Sequence edits in a minibinder against a Dietzia DUF222 protein

The target is a DUF222 domain-containing protein from Dietzia.

Target sequence: MYEPELIDTIRPDHPAGSALRILAHWGGLEFVQLTSMTGPDEDWTIQLDRDQTAALADSLRFALARLDRRRAETDTCTQGEAELAVGEALRASTGDPLDWETISDAVDVHLGRLEREHGHPINRDAIPRLTVQAVRDTIVLDAQAHRA

Starting binder sequence: SSEEDLTLEELIEIARKLARIIIALRKILKSPEAAKMRKKKKRYVEAVLSHLEEQLVKEIEKIEKKEEKQ

All structures, and the effect of every edit, are inferred from computational predictions rather than measured.

1. The first variant puts methionine in place of binder Lys41, a helix 3 residue that forms a salt bridge with target Asp105. The edit is predicted to be harmless but brings no gain, so the starting design remains the parent, the running best from which each variant is made. Met41 rests against target Ala85, and binder Val48 picks up target Thr131. The new packing may offset the lost charge pair, or that pair may contribute little.

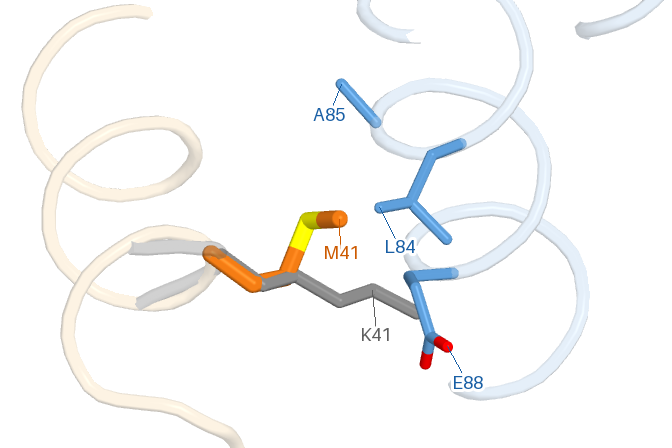
Methionine in place of binder Lys41 near target Leu84, Ala85 and Glu88, with the parent laid onto the new pose (old side chain gray, new one orange, target residues blue). These views use one predicted model apiece and draw its polar contacts as dashes; the description keeps to bonds found in a majority of the models.

2. Glutamate in place of binder Lys41 reverses the charge facing target Asp105. The predicted effect is neutral, and the parent stays. Glu41 has no stable partner, and binder Ile21 loses touch with target Leu98. That even an acid is tolerated suggests the lysine's salt bridge is dispensable.

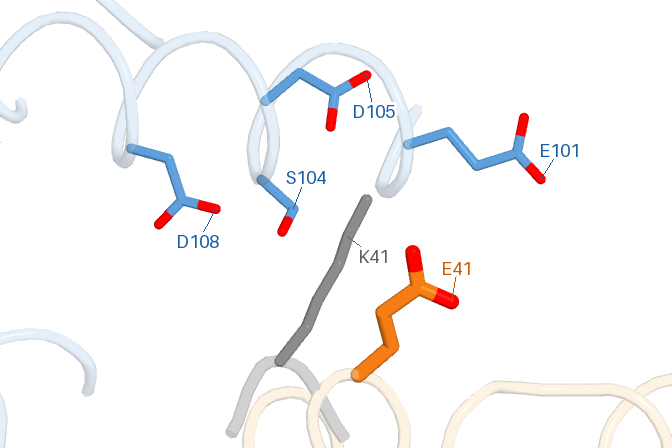
Glutamate in place of binder Lys41, with target Glu101, Ser104, Asp105 and Asp108.

3. Two edits fall in the binder's helix 3: glutamate in place of Leu52, which lies against target Val132, and phenylalanine in place of Glu59, which leans on target Arg136 and forms a salt bridge with it. The result is a large predicted loss, and both are dropped. The binder can no longer be placed reliably on the target, so its contacts are unknown. Burying a charge against valine and removing the arginine's partner could each be costly, but their shares cannot be separated.

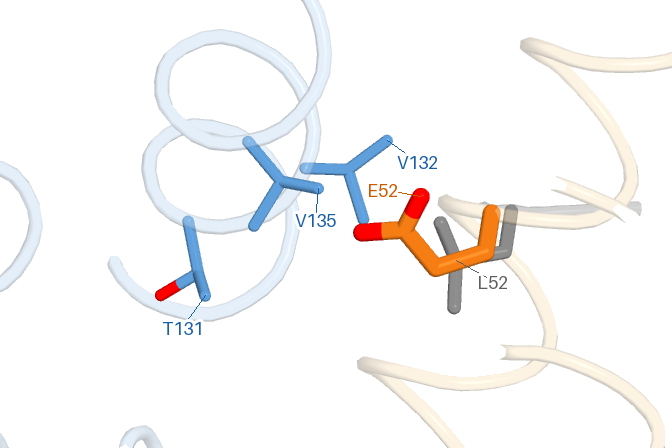
Glutamate in place of binder Leu52, laid onto the parent's pose beside target Thr131, Val132 and Val135.

4. Valine in place of binder Leu52 shortens the side chain that meets target Val132. This variant is level with the parent in silico and is not kept. Val52 still reaches target Val132, although binder Gln55 no longer does. A smaller hydrophobic residue apparently suffices to cover this spot.

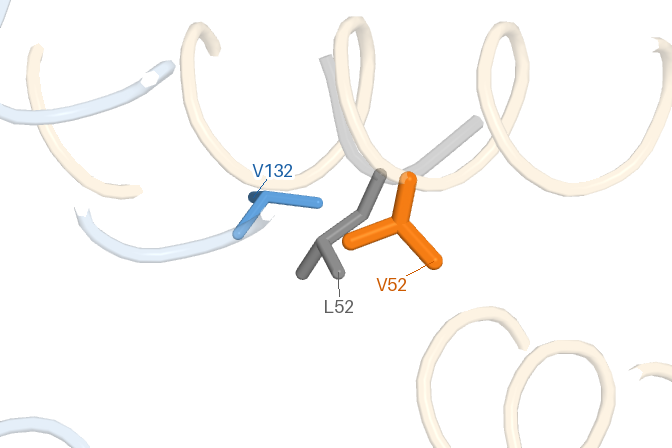
Valine in place of binder Leu52, with target Val132.

5. The binder receives aspartate in place of Ser1, a loop residue hydrogen-bonded to target Gln144, and tyrosine in place of Gln55, which lies in helix 3 against target Val132 and Arg136. The variant underperforms in silico and is set aside. Its modelled placement is too uncertain to assign contacts. The aromatic ring may fit poorly where the flexible glutamine sat, though the terminal edit could also contribute.

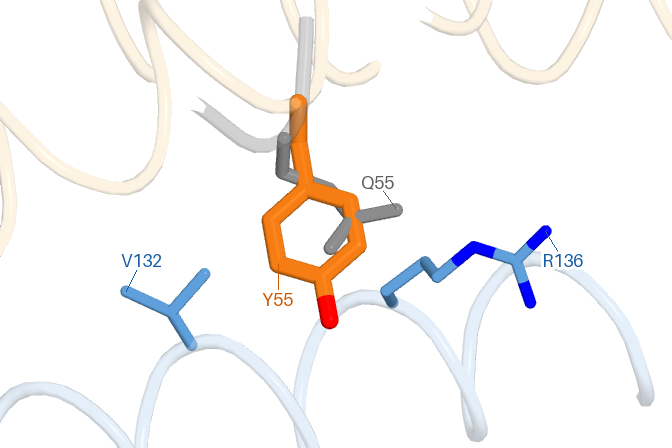
Tyrosine in place of binder Gln55, with target Val132 and Arg136.

6. Aspartate in place of binder Glu10 accompanies histidine in place of binder Lys62. The glutamate, in helix 1, touches target Arg147, while the lysine, in helix 3, holds a like charge near target Arg136. No net change is predicted, and the parent is retained. Asp10 keeps the contact with target Arg147 and adds a salt bridge, and His62 only grazes target Arg136. Both changes look electrostatically favorable, so the contacts do not explain the lack of gain.

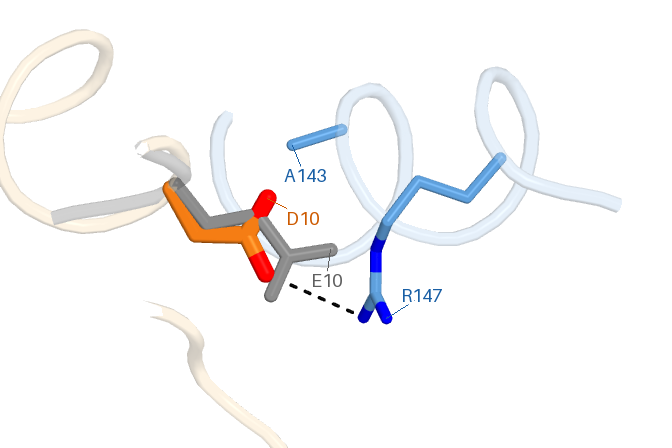
Aspartate in place of binder Glu10 near target Ala143 and Arg147, with the parent laid onto the new pose.

7. This variant has arginine in place of binder Glu3, a loop residue paired with target Arg136, and leucine in place of binder Glu9, a helix 1 residue with no lasting target contact. Together they are predicted to be harmless, without displacing the parent. Neither new side chain settles on the target, while binder Leu6 gains contact with target Val140. The lost salt bridge may matter little because binder Glu59 also pairs with that arginine.

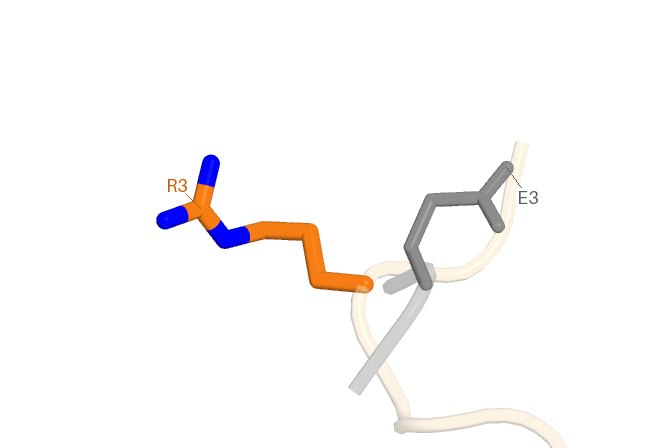
Arginine in place of binder Glu3, with the parent laid onto the new pose and no target residue close enough to draw.

8. Tryptophan in place of binder Tyr44 enlarges a helix 3 ring that sits on target Ile127 and Pro128 and hydrogen-bonds to target Thr131. Neither gain nor loss is predicted, so tyrosine stays. Trp44 spreads across target Trp100, Ser104, Pro128 and Thr131. Its broader surface plausibly compensates for the missing hydrogen bond.

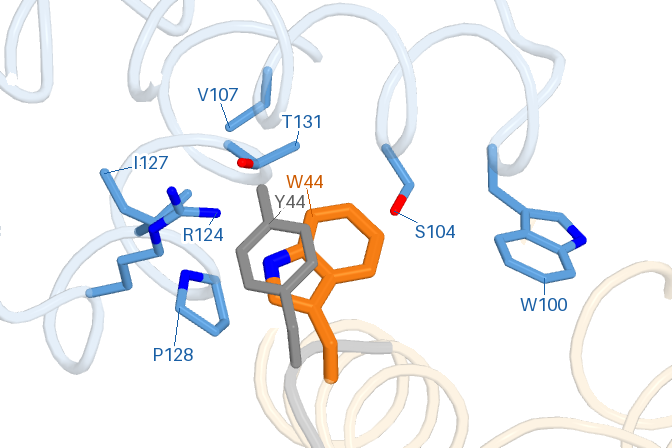
Tryptophan in place of binder Tyr44, among target residues including Trp100, Ser104, Ile127, Pro128 and Thr131.

9. Methionine in place of binder Ser1 is combined with isoleucine in place of binder Val48. The serine hydrogen-bonds to target Gln144, and the valine, in helix 3, touches target Trp100 and Pro128. The variant roughly matches the parent in silico and is not adopted. Met1 finds no steady partner, Ile48 retains only target Pro128, and binder Ile21 leaves target Leu98. The terminal hydrogen bond seems inessential, and the extra bulk at position 48 reaches no new target residue.

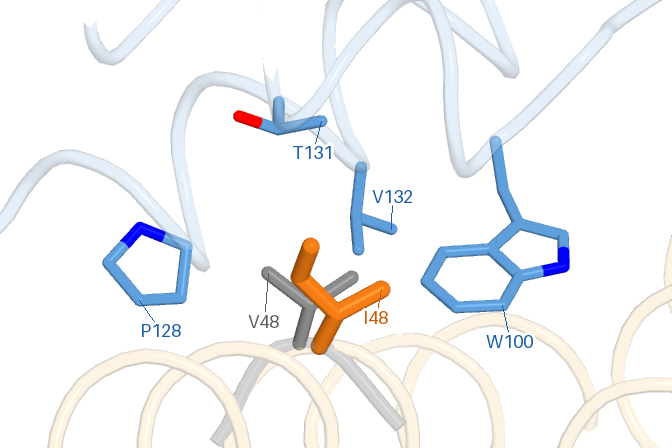
Isoleucine in place of binder Val48, with target Trp100, Pro128, Thr131 and Val132.

10. Methionine in place of binder Lys17 alters a helix 1 residue that lies along target Ile139 and forms a salt bridge with target Asp142. The predicted effect is negligible, leaving the parent unchanged. Met17 keeps the contact with target Ile139 without the charge pair, which suggests that the lysine's flexible hydrocarbon stem does much of its work.

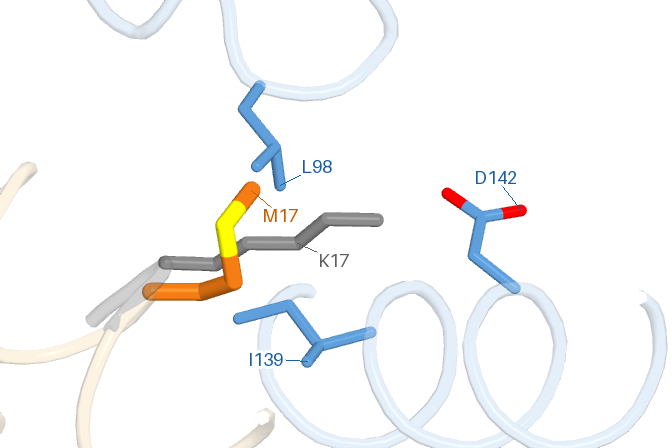
Methionine in place of binder Lys17, with target Leu98, Ile139 and Asp142.

11. Glutamate in place of binder Lys62 reverses the positive charge near target Arg136. The edit is neutral in silico and is not carried forward. Glu62 makes no persistent contact with the target. As lysine, histidine and glutamate all appear tolerated, this position is probably too peripheral for its charge to count.

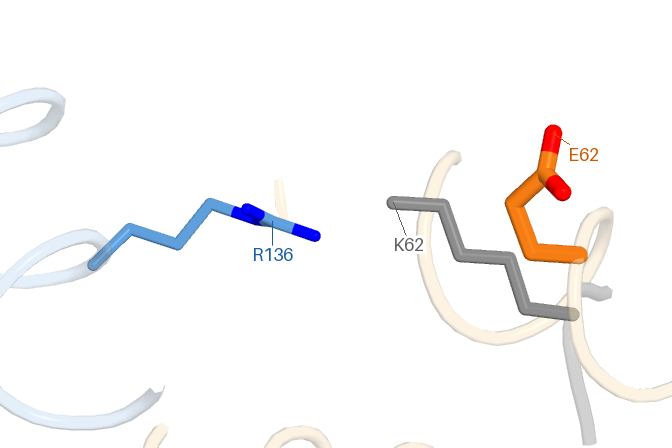
Glutamate in place of binder Lys62, with target Arg136.

12. The binder takes tryptophan in place of Glu3, a partner of target Arg136, and phenylalanine in place of Lys17, which contacts target Ile139 and Asp142. The predicted effect is strongly negative, and the parent stands. No dependable arrangement of the complex emerges. Variants 7 and 10 each gave up one of these salt bridges without penalty, so the likelier cause is the bulk of the rigid rings or the loss of both bridges at once.

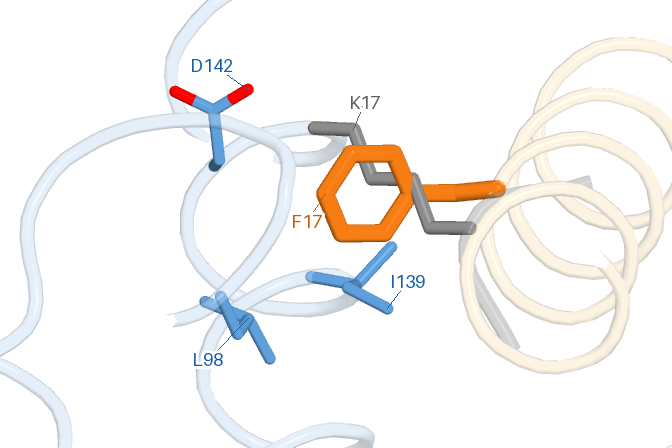
Phenylalanine in place of binder Lys17, with target Leu98, Ile139 and Asp142.

13. Leucine in place of binder Glu4, a loop residue with no stable target contact, comes with glutamine in place of binder Lys41, the partner of target Asp105. The variant outperforms the parent in silico and becomes the new parent. Gln41 lies against target Glu101 and hydrogen-bonds to target Asp105, while Leu4 has no steady partner. Binder Arg38 and Lys40 gain salt bridges with target Asp105 and Asp108, respectively, and binder Tyr44 settles against target Thr131. A neutral amide can donate hydrogen bonds to this acidic patch, as methionine and glutamate cannot. That may explain the gain, although neither edit is tested alone.

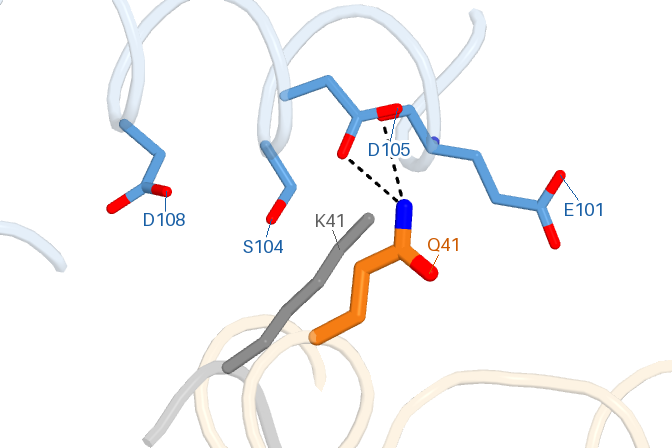
Glutamine in place of binder Lys41, with target Glu101, Ser104, Asp105 and Asp108.

14. Arginine in place of binder Ile28 changes a helix 1 residue that only brushes target Trp100. The edit is predicted to be helpful, and this variant takes over as parent. Arg28 forms a salt bridge with target Glu101. Binder Met37, Tyr44 and Val45 gain contacts with target Glu101, Ile127 and Trp100, respectively. Binder Lys40 loses its bridge to target Asp108 but also escapes the like charge of target Arg124. The long cationic side chain probably turns an underused position into an anchor on the acidic patch.

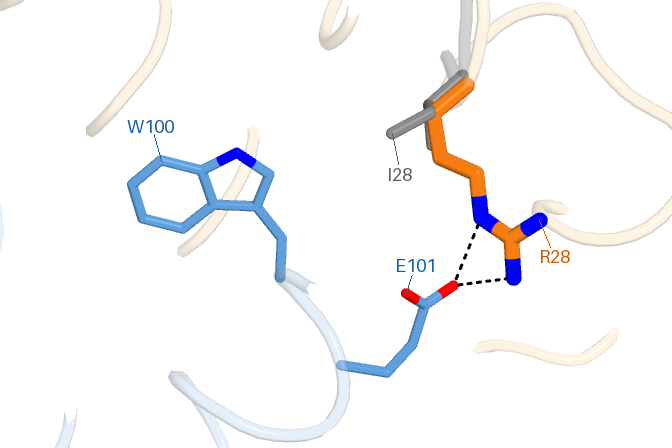
Arginine in place of binder Ile28, with target Trp100 and Glu101.

15. Two binder loops are edited, with glutamate in place of Asp5, which has a backbone hydrogen bond to target Arg147, and lysine in place of Met37, which rests on target Glu101. A large predicted loss follows, and neither edit is kept. Glu5 preserves the backbone bond, but Lys37 finds no stable partner and the binder shifts. Binder Gln41 loses a hydrogen bond to the backbone of target Glu101, and binder Tyr44 and Glu59 lose their packing against target Ile127 and Arg136, respectively. The methionine's packing may have steadied the arrangement in a way that a complementary charge does not, though the edits are not separated.

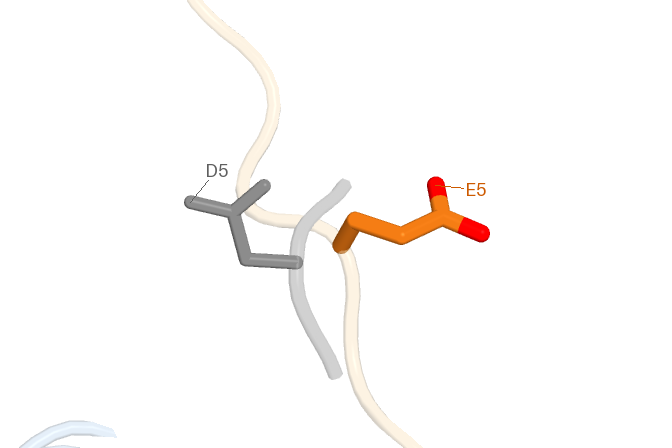
Glutamate in place of binder Asp5, with the parent laid onto the new pose and no target residue close enough to draw.

16. Arginine in place of binder Ile14 changes a helix 1 residue seated on target Ile139 and Val140. The variant underperforms by a wide margin in silico and is discarded. The modelled complex is too uncertain to read contacts from. Most likely, the long charged side chain cannot be buried against this hydrophobic pair, which offers it no countercharge.

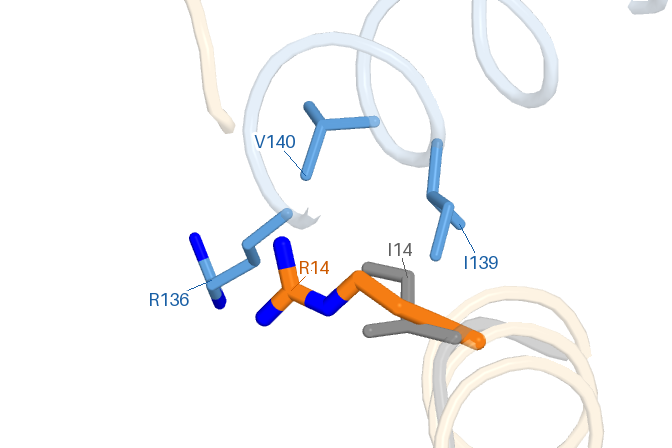
Arginine in place of binder Ile14, laid onto the parent's pose beside target Arg136, Ile139 and Val140.

The best design overall is variant 14, a large predicted gain over the start with a confidently modelled interface. It carries leucine in place of Glu4, arginine in place of Ile28 and glutamine in place of Lys41.

Final binder sequence: SSELDLTLEELIEIARKLARIIIALRKRLKSPEAAKMRKKQKRYVEAVLSHLEEQLVKEIEKIEKKEEKQ

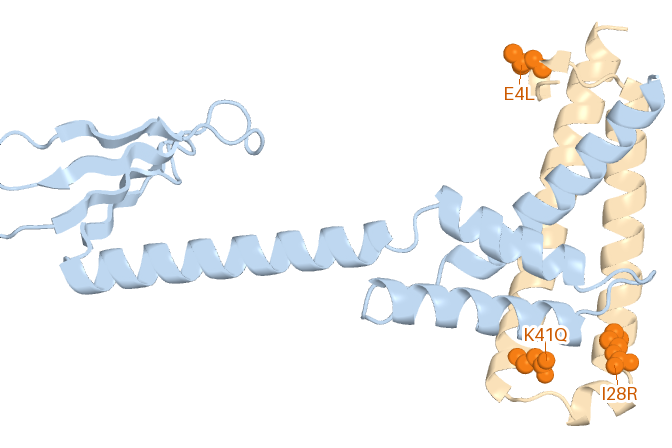
The final complex, with the target pale blue, the binder pale orange and the side chains that differ from the start (Leu4, Arg28 and Gln41) as orange spheres.

The predictions favor a binder that covers the target's hydrophobic surface with two helices. In helix 1, binder Ile14 and Leu18 meet target Ile139, and binder Leu25 meets target Trp100. In helix 3, binder Tyr44, Val45, Val48, His51, Leu52 and Gln55 together cover target Trp100, Pro128, Thr131 and Val132. Aliphatic side chains suit binder positions 14, 48 and 52, a large aromatic suits position 44, and a long flexible chain suits position 17.

Beside this core, the predictions favor hydrogen-bond donors and well-placed positive charges facing target Glu101 and Asp105, supplied by binder Arg28, Arg38 and Gln41, with Met37 packed alongside. Binder Glu59 and Glu10 supply acids for target Arg136 and Arg147, whereas charge at binder position 62 seems to matter little. The clearest thing to avoid is arginine at binder position 14. On the weaker evidence of paired edits, the predictions also disfavor binder Glu52 with Phe59, Asp1 with Tyr55, Trp3 with Phe17, and Glu5 with Lys37.